# Mutating a minibinder against a flavodoxin-like protein

The target is a flavodoxin-like domain-containing protein from Eubacteriales.

Target sequence: MNILILYSSRYGATEKCAQFIMEGLKGKADITNLNETEPGDIDRYDIILLGGGIYAGKLQNNITRFIKANEECLRSKKVGMFICCKEGDKVAEYIIANVPNWTINELFVLEHVGYEINLERMNRLEKFLMKSIFKIKENYSQLNHDSIDKIIKKINELSQ

Starting binder sequence: SEEELVHELLVLIYEYDDPDEFFAEVMGLPEDELLRQTMEFLSFYMPLSDEEIERRGRYIVYMHKLLYRRYLRYRASGETPKKSR

Predicted structure:
């Protein structure tokens, strides 16, 4: 089975989770940061794992745009999602509000994998905007390795 | 008010950064590049239309100009902005 891990990350949190997942897979997976590049022809993949963050109750725009633009293709595949956000107990609510209904009903996995804010990786303008608009003044890091392991297990079971 | 917001934001810069380095870096950018970076940040974090992102981005650029003018006054006087309360 051909596996794609497609994620969107600017500051590393979702990228860390994507890397941990890839390292736990029995088979080989392609990995693409949608914030930096396009994934190419997605038709060749059987399993697609989407990773992104939720900010102000919304899934990152480039992930939702990708889902909408590739809806027909994705519906024929095994699609899973991993989500970085502060309010992990609200992930299902946020995803229901942000993606087409078929996506929700057919995900083989939907997991909250934690949340990270890494102010040191931001430039001065970005740090100021983070503090002034979002009132985020300090680093935060909490990743859910049990959820990451669950995703790994599910993908390894599917790809047998 | 706008005046109070400018003061609060300037206090925030002095508290969490070096204001000389902040303004040298941020106001050293061409205005269109400052706008582009601000809009990129807003687009990544906020679920807004492209029009609303541009509108808010332009307001943020405008606010940086006001902050910079106030900072120049503080730099010239040697004083620093003080927290309200």
């Amino acid at each position: 089975m051909n596996i794609l891990i497609l994620y969107s990350s600017r500051y590393g949190a979702t990228e860390k989770c994507a890397q941990f997942i890839m390292e736990g897979l029995k088979g080989k997976a392609d990995i693409t940061n949608l914030n930096e590049t396009e994934p190419g022809d997605i038709d060749r993949y059987d399993i697609i794992l989407l990773g992104g963050g939720i900010y102000a109750g919304k899934l990152q725009n480039n992930i939702t745009r990708f889902i909408k633009a590739n809806e027909e293709c994705l519906r024929s595949k095994k699609v899973g999602m991993f989500i970085c956000c502060k309010e992990g107990d609200k992930v299902a609510e946020y995803i229901i509000a942000n993606v087409p209904n078929w996506t929700i009903n057919e995900l083989f996995v939907l997991e909250h994998v934690g949340y990270e804010i890494n102010l040191e990786r931001m430039n001065r303008l970005e740090k100021f905007l983070m503090k002034s608009i979002f009132k985020i003044k300090e680093n935060y890091s909490q990743l859910n390795h049990d959820s990451i392991d669950k995703i790994i297990k599910k993908i390894n079971e599917l790809s047998q | 008010s706008e005046e109070e917001l400018v003061h609060e934001l300037l206090v925030l810069i002095y508290e969490y950064d070096d204001p000389d380095e902040f303004f040298a870096e941020v106001m050293g950018l061409p205005e269109d590049e400052l706008l582009r970076q601000t809009m990129e940040f807003l687009s990544f974090y906020m679920p807004l239309s492209d029009e609303e992102i541009e509108r808010r981005g332009r307001y943020i650029v405008y606010m940086h100009k006001l902050l910079y003018r106030r900072y120049l006054r503080y730099r010239a006087s040697g004083e620093t902005p003080k927290k309200s309360r």

All structures and outcomes here come from computation, and none has been measured in an experiment.

## Phenylalanine 22 to tyrosine

What happens when the binder's Phe22 gains a hydroxyl?

The design is about as likely to bind, by the model, so the starting sequence remains the template for further mutations. Either ring, on the second helix, rests against the target's Arg124 and Phe128, and the hydroxyl finds no evident partner.

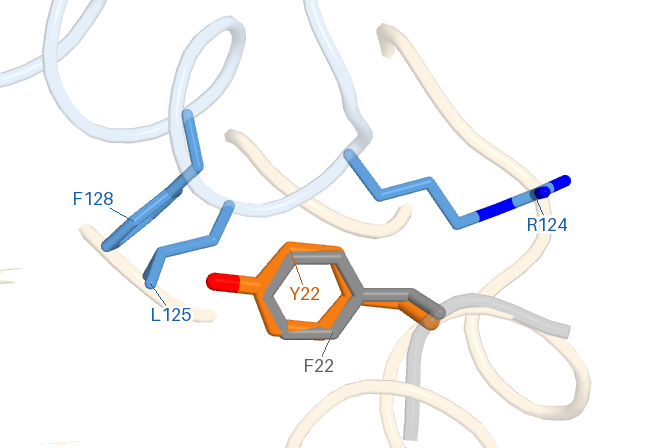
Phenylalanine 22 to tyrosine beside target Arg124, Leu125 and Phe128, with the old side chain gray, the new one orange and target residues blue. Each close-up shows one of several predicted models, with close polar atoms joined by dashes; the text goes by what most predictions agree on, which may be fewer bonds.

## Tyrosine 45 to phenylalanine

What happens when Tyr45, on the binder's third helix, loses its hydroxyl?

Binding becomes more likely, by the model, and this design is the new template. The ring still meets the target's Tyr11, Tyr55, Met130 and Phe134, while the binder's Phe44 now also reaches Tyr11. These largely nonpolar surroundings may favor a ring with no polar group to bury.

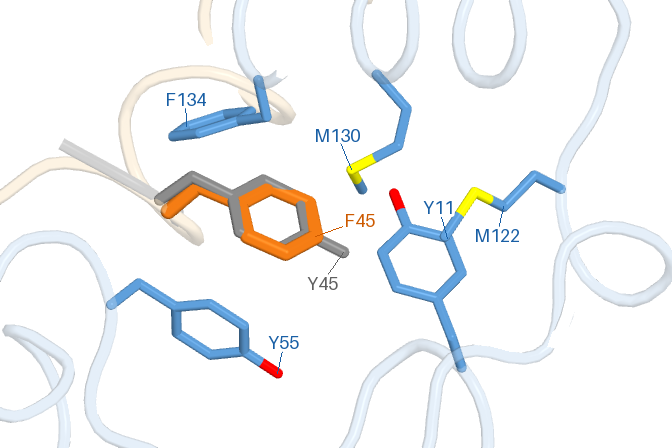
Tyrosine 45 to phenylalanine among target Tyr11, Tyr55, Met122, Met130 and Phe134.

## Serine 1 to glycine, aspartate 17 to phenylalanine, proline 47 to lysine

How do these three loop mutations fare together?

The model finds the design more likely to bind, and all three enter the template. Asp17 formed a salt bridge with the target's Arg124, whereas Phe17 lies against Arg124, Lys127, Phe128 and Lys131. Long basic side chains have hydrocarbon stems on which a ring can rest.

Position 1 makes no lasting contact either way. Pro47 leaned on the target's Lys58, while Lys47 only grazes Ala56. Phe17 is a plausible source of the gain, but the mutations' shares cannot be separated.

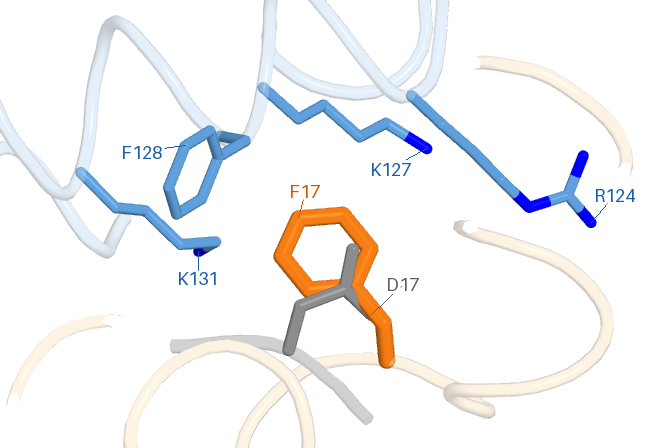
Aspartate 17 to phenylalanine beside target Arg124, Lys127, Phe128 and Lys131.

## Phenylalanine 44 to glutamine

Can an amide replace this ring on the binder's third helix?

With glutamine, the design is less likely to bind, by the model, and the template keeps Phe44. The ring touches the target's Arg10, Tyr11 and Tyr55, but Gln44 retains only Arg10. Losing the aromatic contacts probably accounts for the drop.

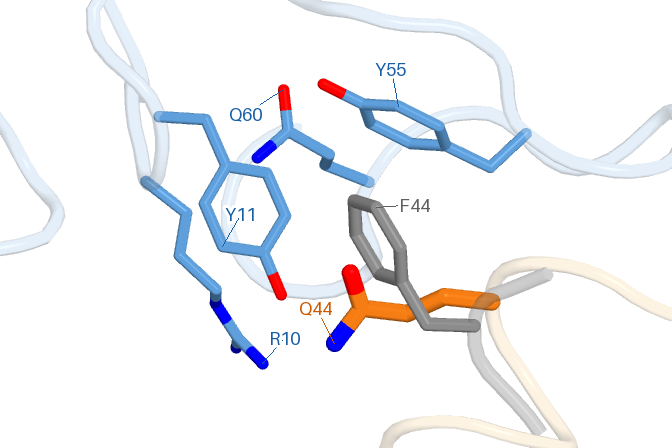
Phenylalanine 44 to glutamine near target Arg10, Tyr11, Tyr55 and Gln60.

## Leucine 12 to glutamine

What does a polar side chain do here on the binder's first helix?

It makes binding less likely, by the model, so Leu12 stays. Leucine presses against the target's Phe128 and Lys131, while glutamine merely brushes Lys131 and Ser132. The binder's Phe17 also loses Lys131. An amide seems a poor cover for this nonpolar patch.

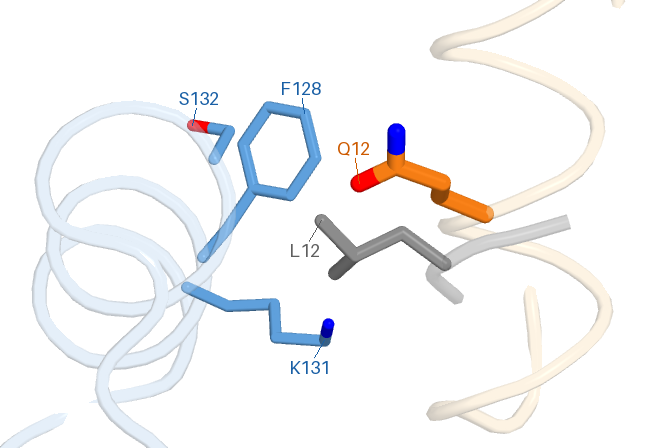
Leucine 12 to glutamine near target Phe128, Lys131 and Ser132.

## Leucine 42 to proline

How does the binder's third helix respond to proline?

The design is far less likely to bind, by the model, and is set aside with no reliable bound structure. Leu42 scarcely touches the target's Ile133, so lost contact explains little. Proline lacks a backbone amide hydrogen and may distort the helix that presents Phe41, Phe44 and Phe45.

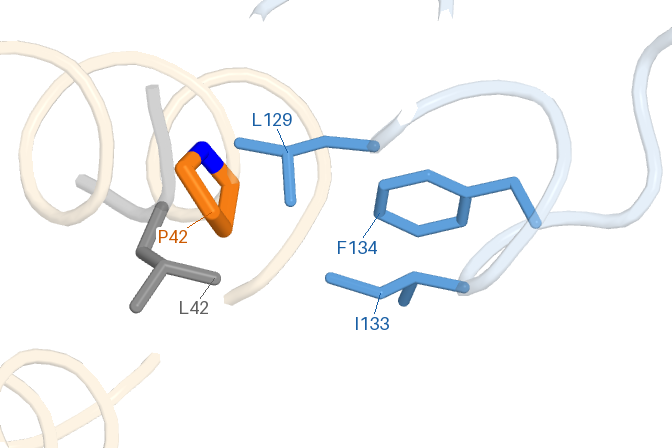
Leucine 42 to proline, overlaid on the template's pose, near target Leu129, Ile133 and Phe134.

## Phenylalanine 41 to tyrosine

What does a hydroxyl do on this ring of the binder's third helix?

By the model, binding becomes much less likely, and Phe41 is retained. It sits among the target's Glu126, Leu129, Met130 and Phe134. The tyrosine design cannot be placed with confidence, so the cause is uncertain, but the hydroxyl may lack room or a hydrogen-bond partner.

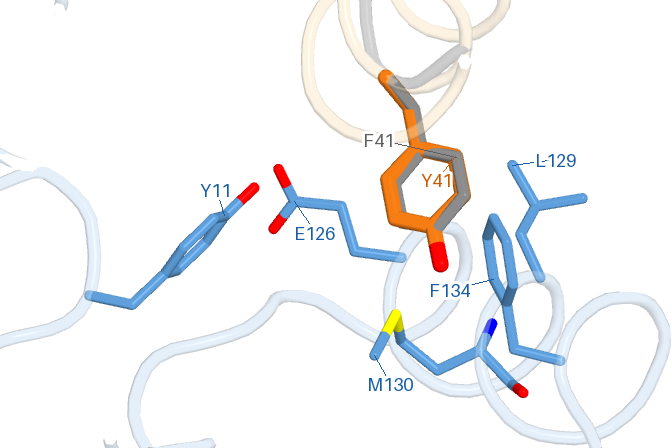
Phenylalanine 41 to tyrosine, overlaid on the template's pose, among target Tyr11, Glu126, Leu129, Met130 and Phe134.

## Leucine 29 to isoleucine, glutamine 37 to glutamate, histidine 64 to leucine

What follows from making these mutations at once?

The design is far less likely to bind, by the model, and none is kept. In the template, loop residue Leu29 has no steady target contact, Gln37 on the third helix hydrogen-bonds to the target's Asn123, and His64 on the fourth touches its Phe128. With no trustworthy new pose and no separate trials, the loss cannot be assigned to any one mutation.

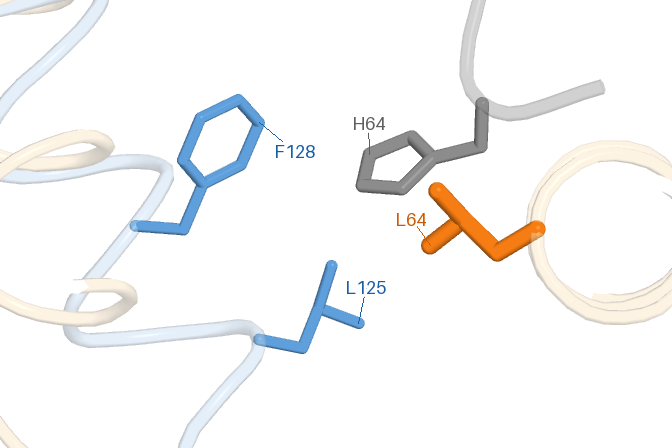
Histidine 64 to leucine, overlaid on the template's pose, near target Leu125 and Phe128.

## Glutamate 40 to aspartate

What does shortening this acid on the binder's third helix do?

The model rates the design more likely to bind, and it becomes the template. Glu40 both lay against the target's Arg10 and formed a salt bridge with it, while Asp40 keeps only the bridge. The contacts do not explain the gain, though a shorter side chain may give up less freedom on pairing.

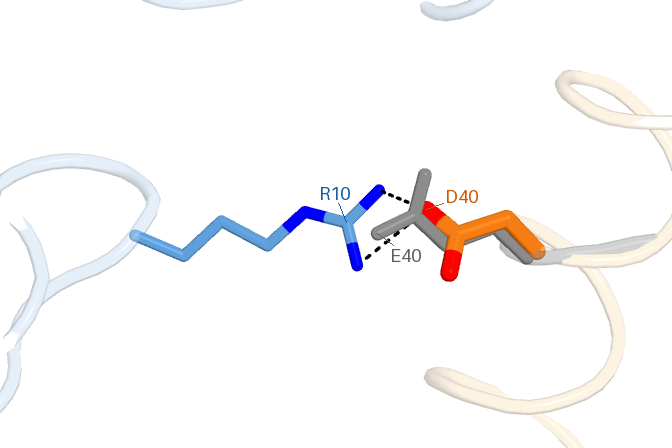
Glutamate 40 to aspartate beside target Arg10.

## Phenylalanine 22 to tyrosine on the current template

Does this mutation behave differently alongside those now adopted?

Again the design is about as likely to bind, by the model, and Phe22 stays. Both rings contact the target's Arg124 and Phe128. Unlike position 41, this site appears indifferent to a hydroxyl.

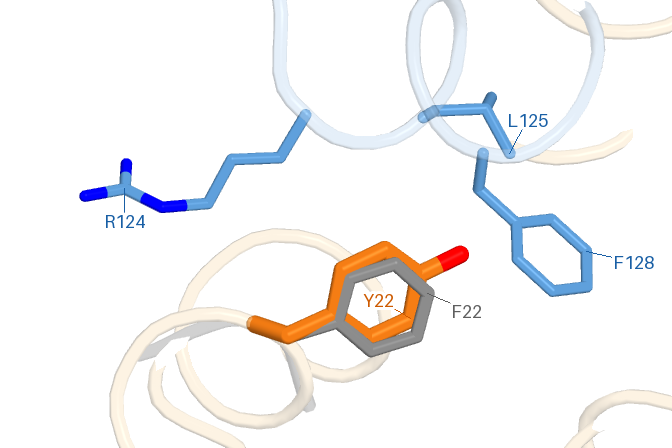
Phenylalanine 22 to tyrosine beside target Arg124, Leu125 and Phe128.

## Phenylalanine 17 to glycine

What happens when this binder loop position has no side chain?

The modelled chance of binding falls sharply, so the template keeps Phe17. No dependable pose emerges, but glycine cannot cover the target's Arg124, Lys127, Phe128 and Lys131 as the ring does, and it may loosen the loop. This supports a role for Phe17 without proving that it caused the earlier gain.

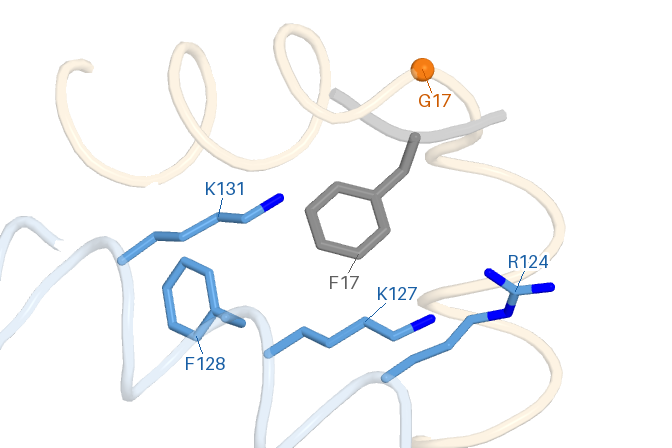
Phenylalanine 17 to glycine, overlaid on the template's pose, beside target Arg124, Lys127, Phe128 and Lys131.

## Leucine 66 to alanine

Does side-chain size matter at this spot on the binder's fourth helix?

By the model, binding is about equally likely, and the template is unchanged. Neither residue makes steady contact with the target, and alanine suits a helix, which probably explains the tolerance.

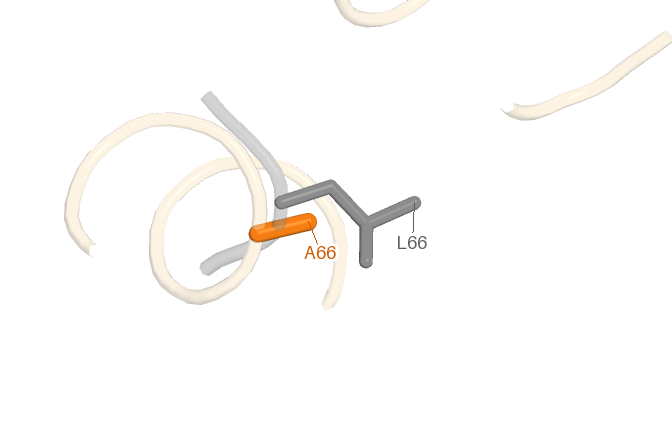
Leucine 66 to alanine, with no target residue close enough to draw.

## Serine 43 to arginine

What does a long, positive side chain do here on the binder's third helix?

It leaves the predicted likelihood of binding much the same and is not adopted. Ser43 only skims the target's Lys58, whereas Arg43 makes a backbone hydrogen bond with it. That bond brings no evident benefit.

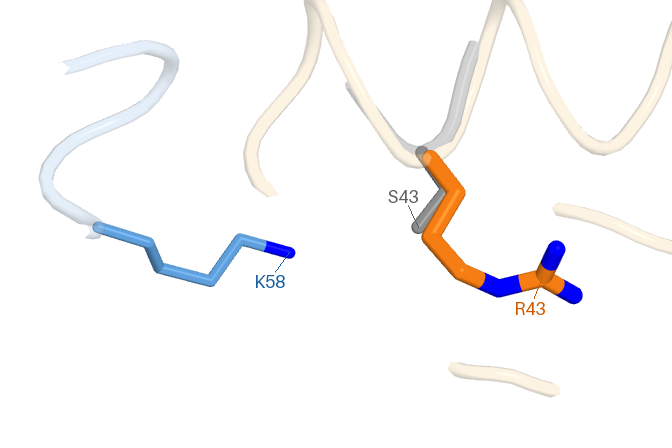
Serine 43 to arginine beside target Lys58.

## Valine 26 to glycine, phenylalanine 41 to methionine, leucine 67 to serine

How do these mutations on the binder's second, third and fourth helices combine?

Together they make binding far less likely, by the model, and all are dropped. Gly26 gives up valine's contact with the target's Leu125, and Ser67 gives up leucine's with Phe128. Met41 still meets Glu126, Leu129 and Phe134 but misses Met130. Thinner nonpolar coverage is a likely cause, though no single mutation can be blamed.

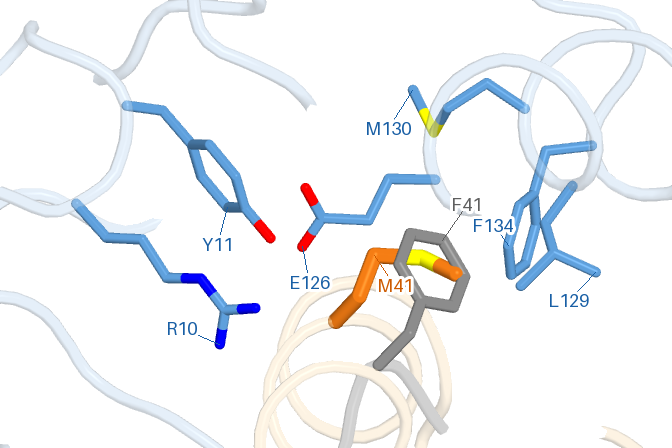
Phenylalanine 41 to methionine among target Arg10, Tyr11, Glu126, Leu129, Met130 and Phe134.

## Lysine 47 to glutamine

What does a neutral amide do in the loop after the binder's third helix?

The design is much less likely to bind, by the model, and Lys47 remains. Lysine only grazes the target's Ala56, while Gln47 touches its Lys58 and Thr64 and hydrogen-bonds to Thr64, Asn98 and the backbone of Leu59. Meanwhile the binder's Phe44 loses the target's Tyr55. The new bonds may come at the expense of aromatic packing, though the contacts hardly explain so large a drop.

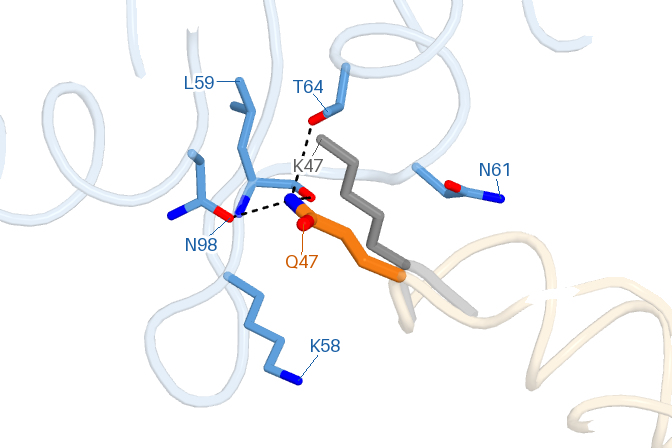
Lysine 47 to glutamine, with the old binder overlaid on the new pose, near target Lys58, Leu59, Asn61, Thr64 and Asn98.

## What the target asks of a binder

The best design overall carries serine 1 to glycine, aspartate 17 to phenylalanine, glutamate 40 to aspartate, tyrosine 45 to phenylalanine and proline 47 to lysine. It has a confidently predicted interface and is far more likely to bind than the starting design, by the model.

Final binder sequence: GEEELVHELLVLIYEYFDPDEFFAEVMGLPEDELLRQTMDFLSFFMKLSDEEIERRGRYIVYMHKLLYRRYLRYRASGETPKKSR

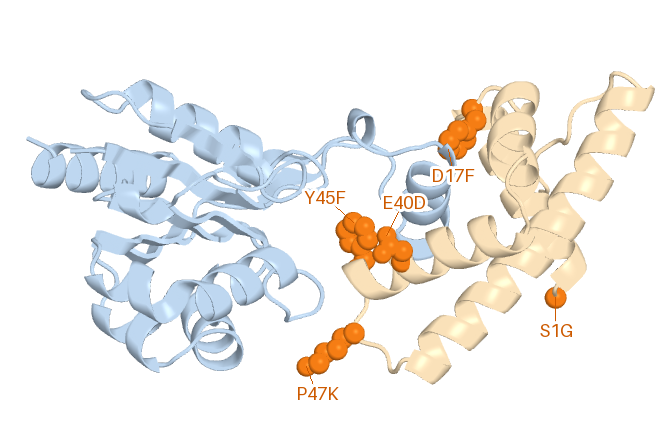
The final complex, with the target pale blue, the binder pale orange and side chains that differ from the start as orange spheres.

The predictions favor nonpolar coverage of the target's helix from Arg124 to Phe134 and the nearby loop residues Tyr11 and Tyr55. On the binder, that means phenylalanine at 17, 41, 44 and 45, leucine at 12, and either phenylalanine or tyrosine at 22. Binder Leu9, Ile13, His64 and Leu67 also surround the target's Phe128, while binder Val26 and Leu34 cover its Leu125, although none was tested alone.

Binder acids pair with the target's arginines: Glu21 and Glu25 with Arg124, and position 40, preferably aspartate, with Arg10. Positions 43 and 66 tolerate the substitutions tried. The predictions argue against hydroxyl-bearing rings at 41 and 45, proline at 42, glycine at 17, and glutamine at 12, 44 or 47, even where it adds hydrogen bonds.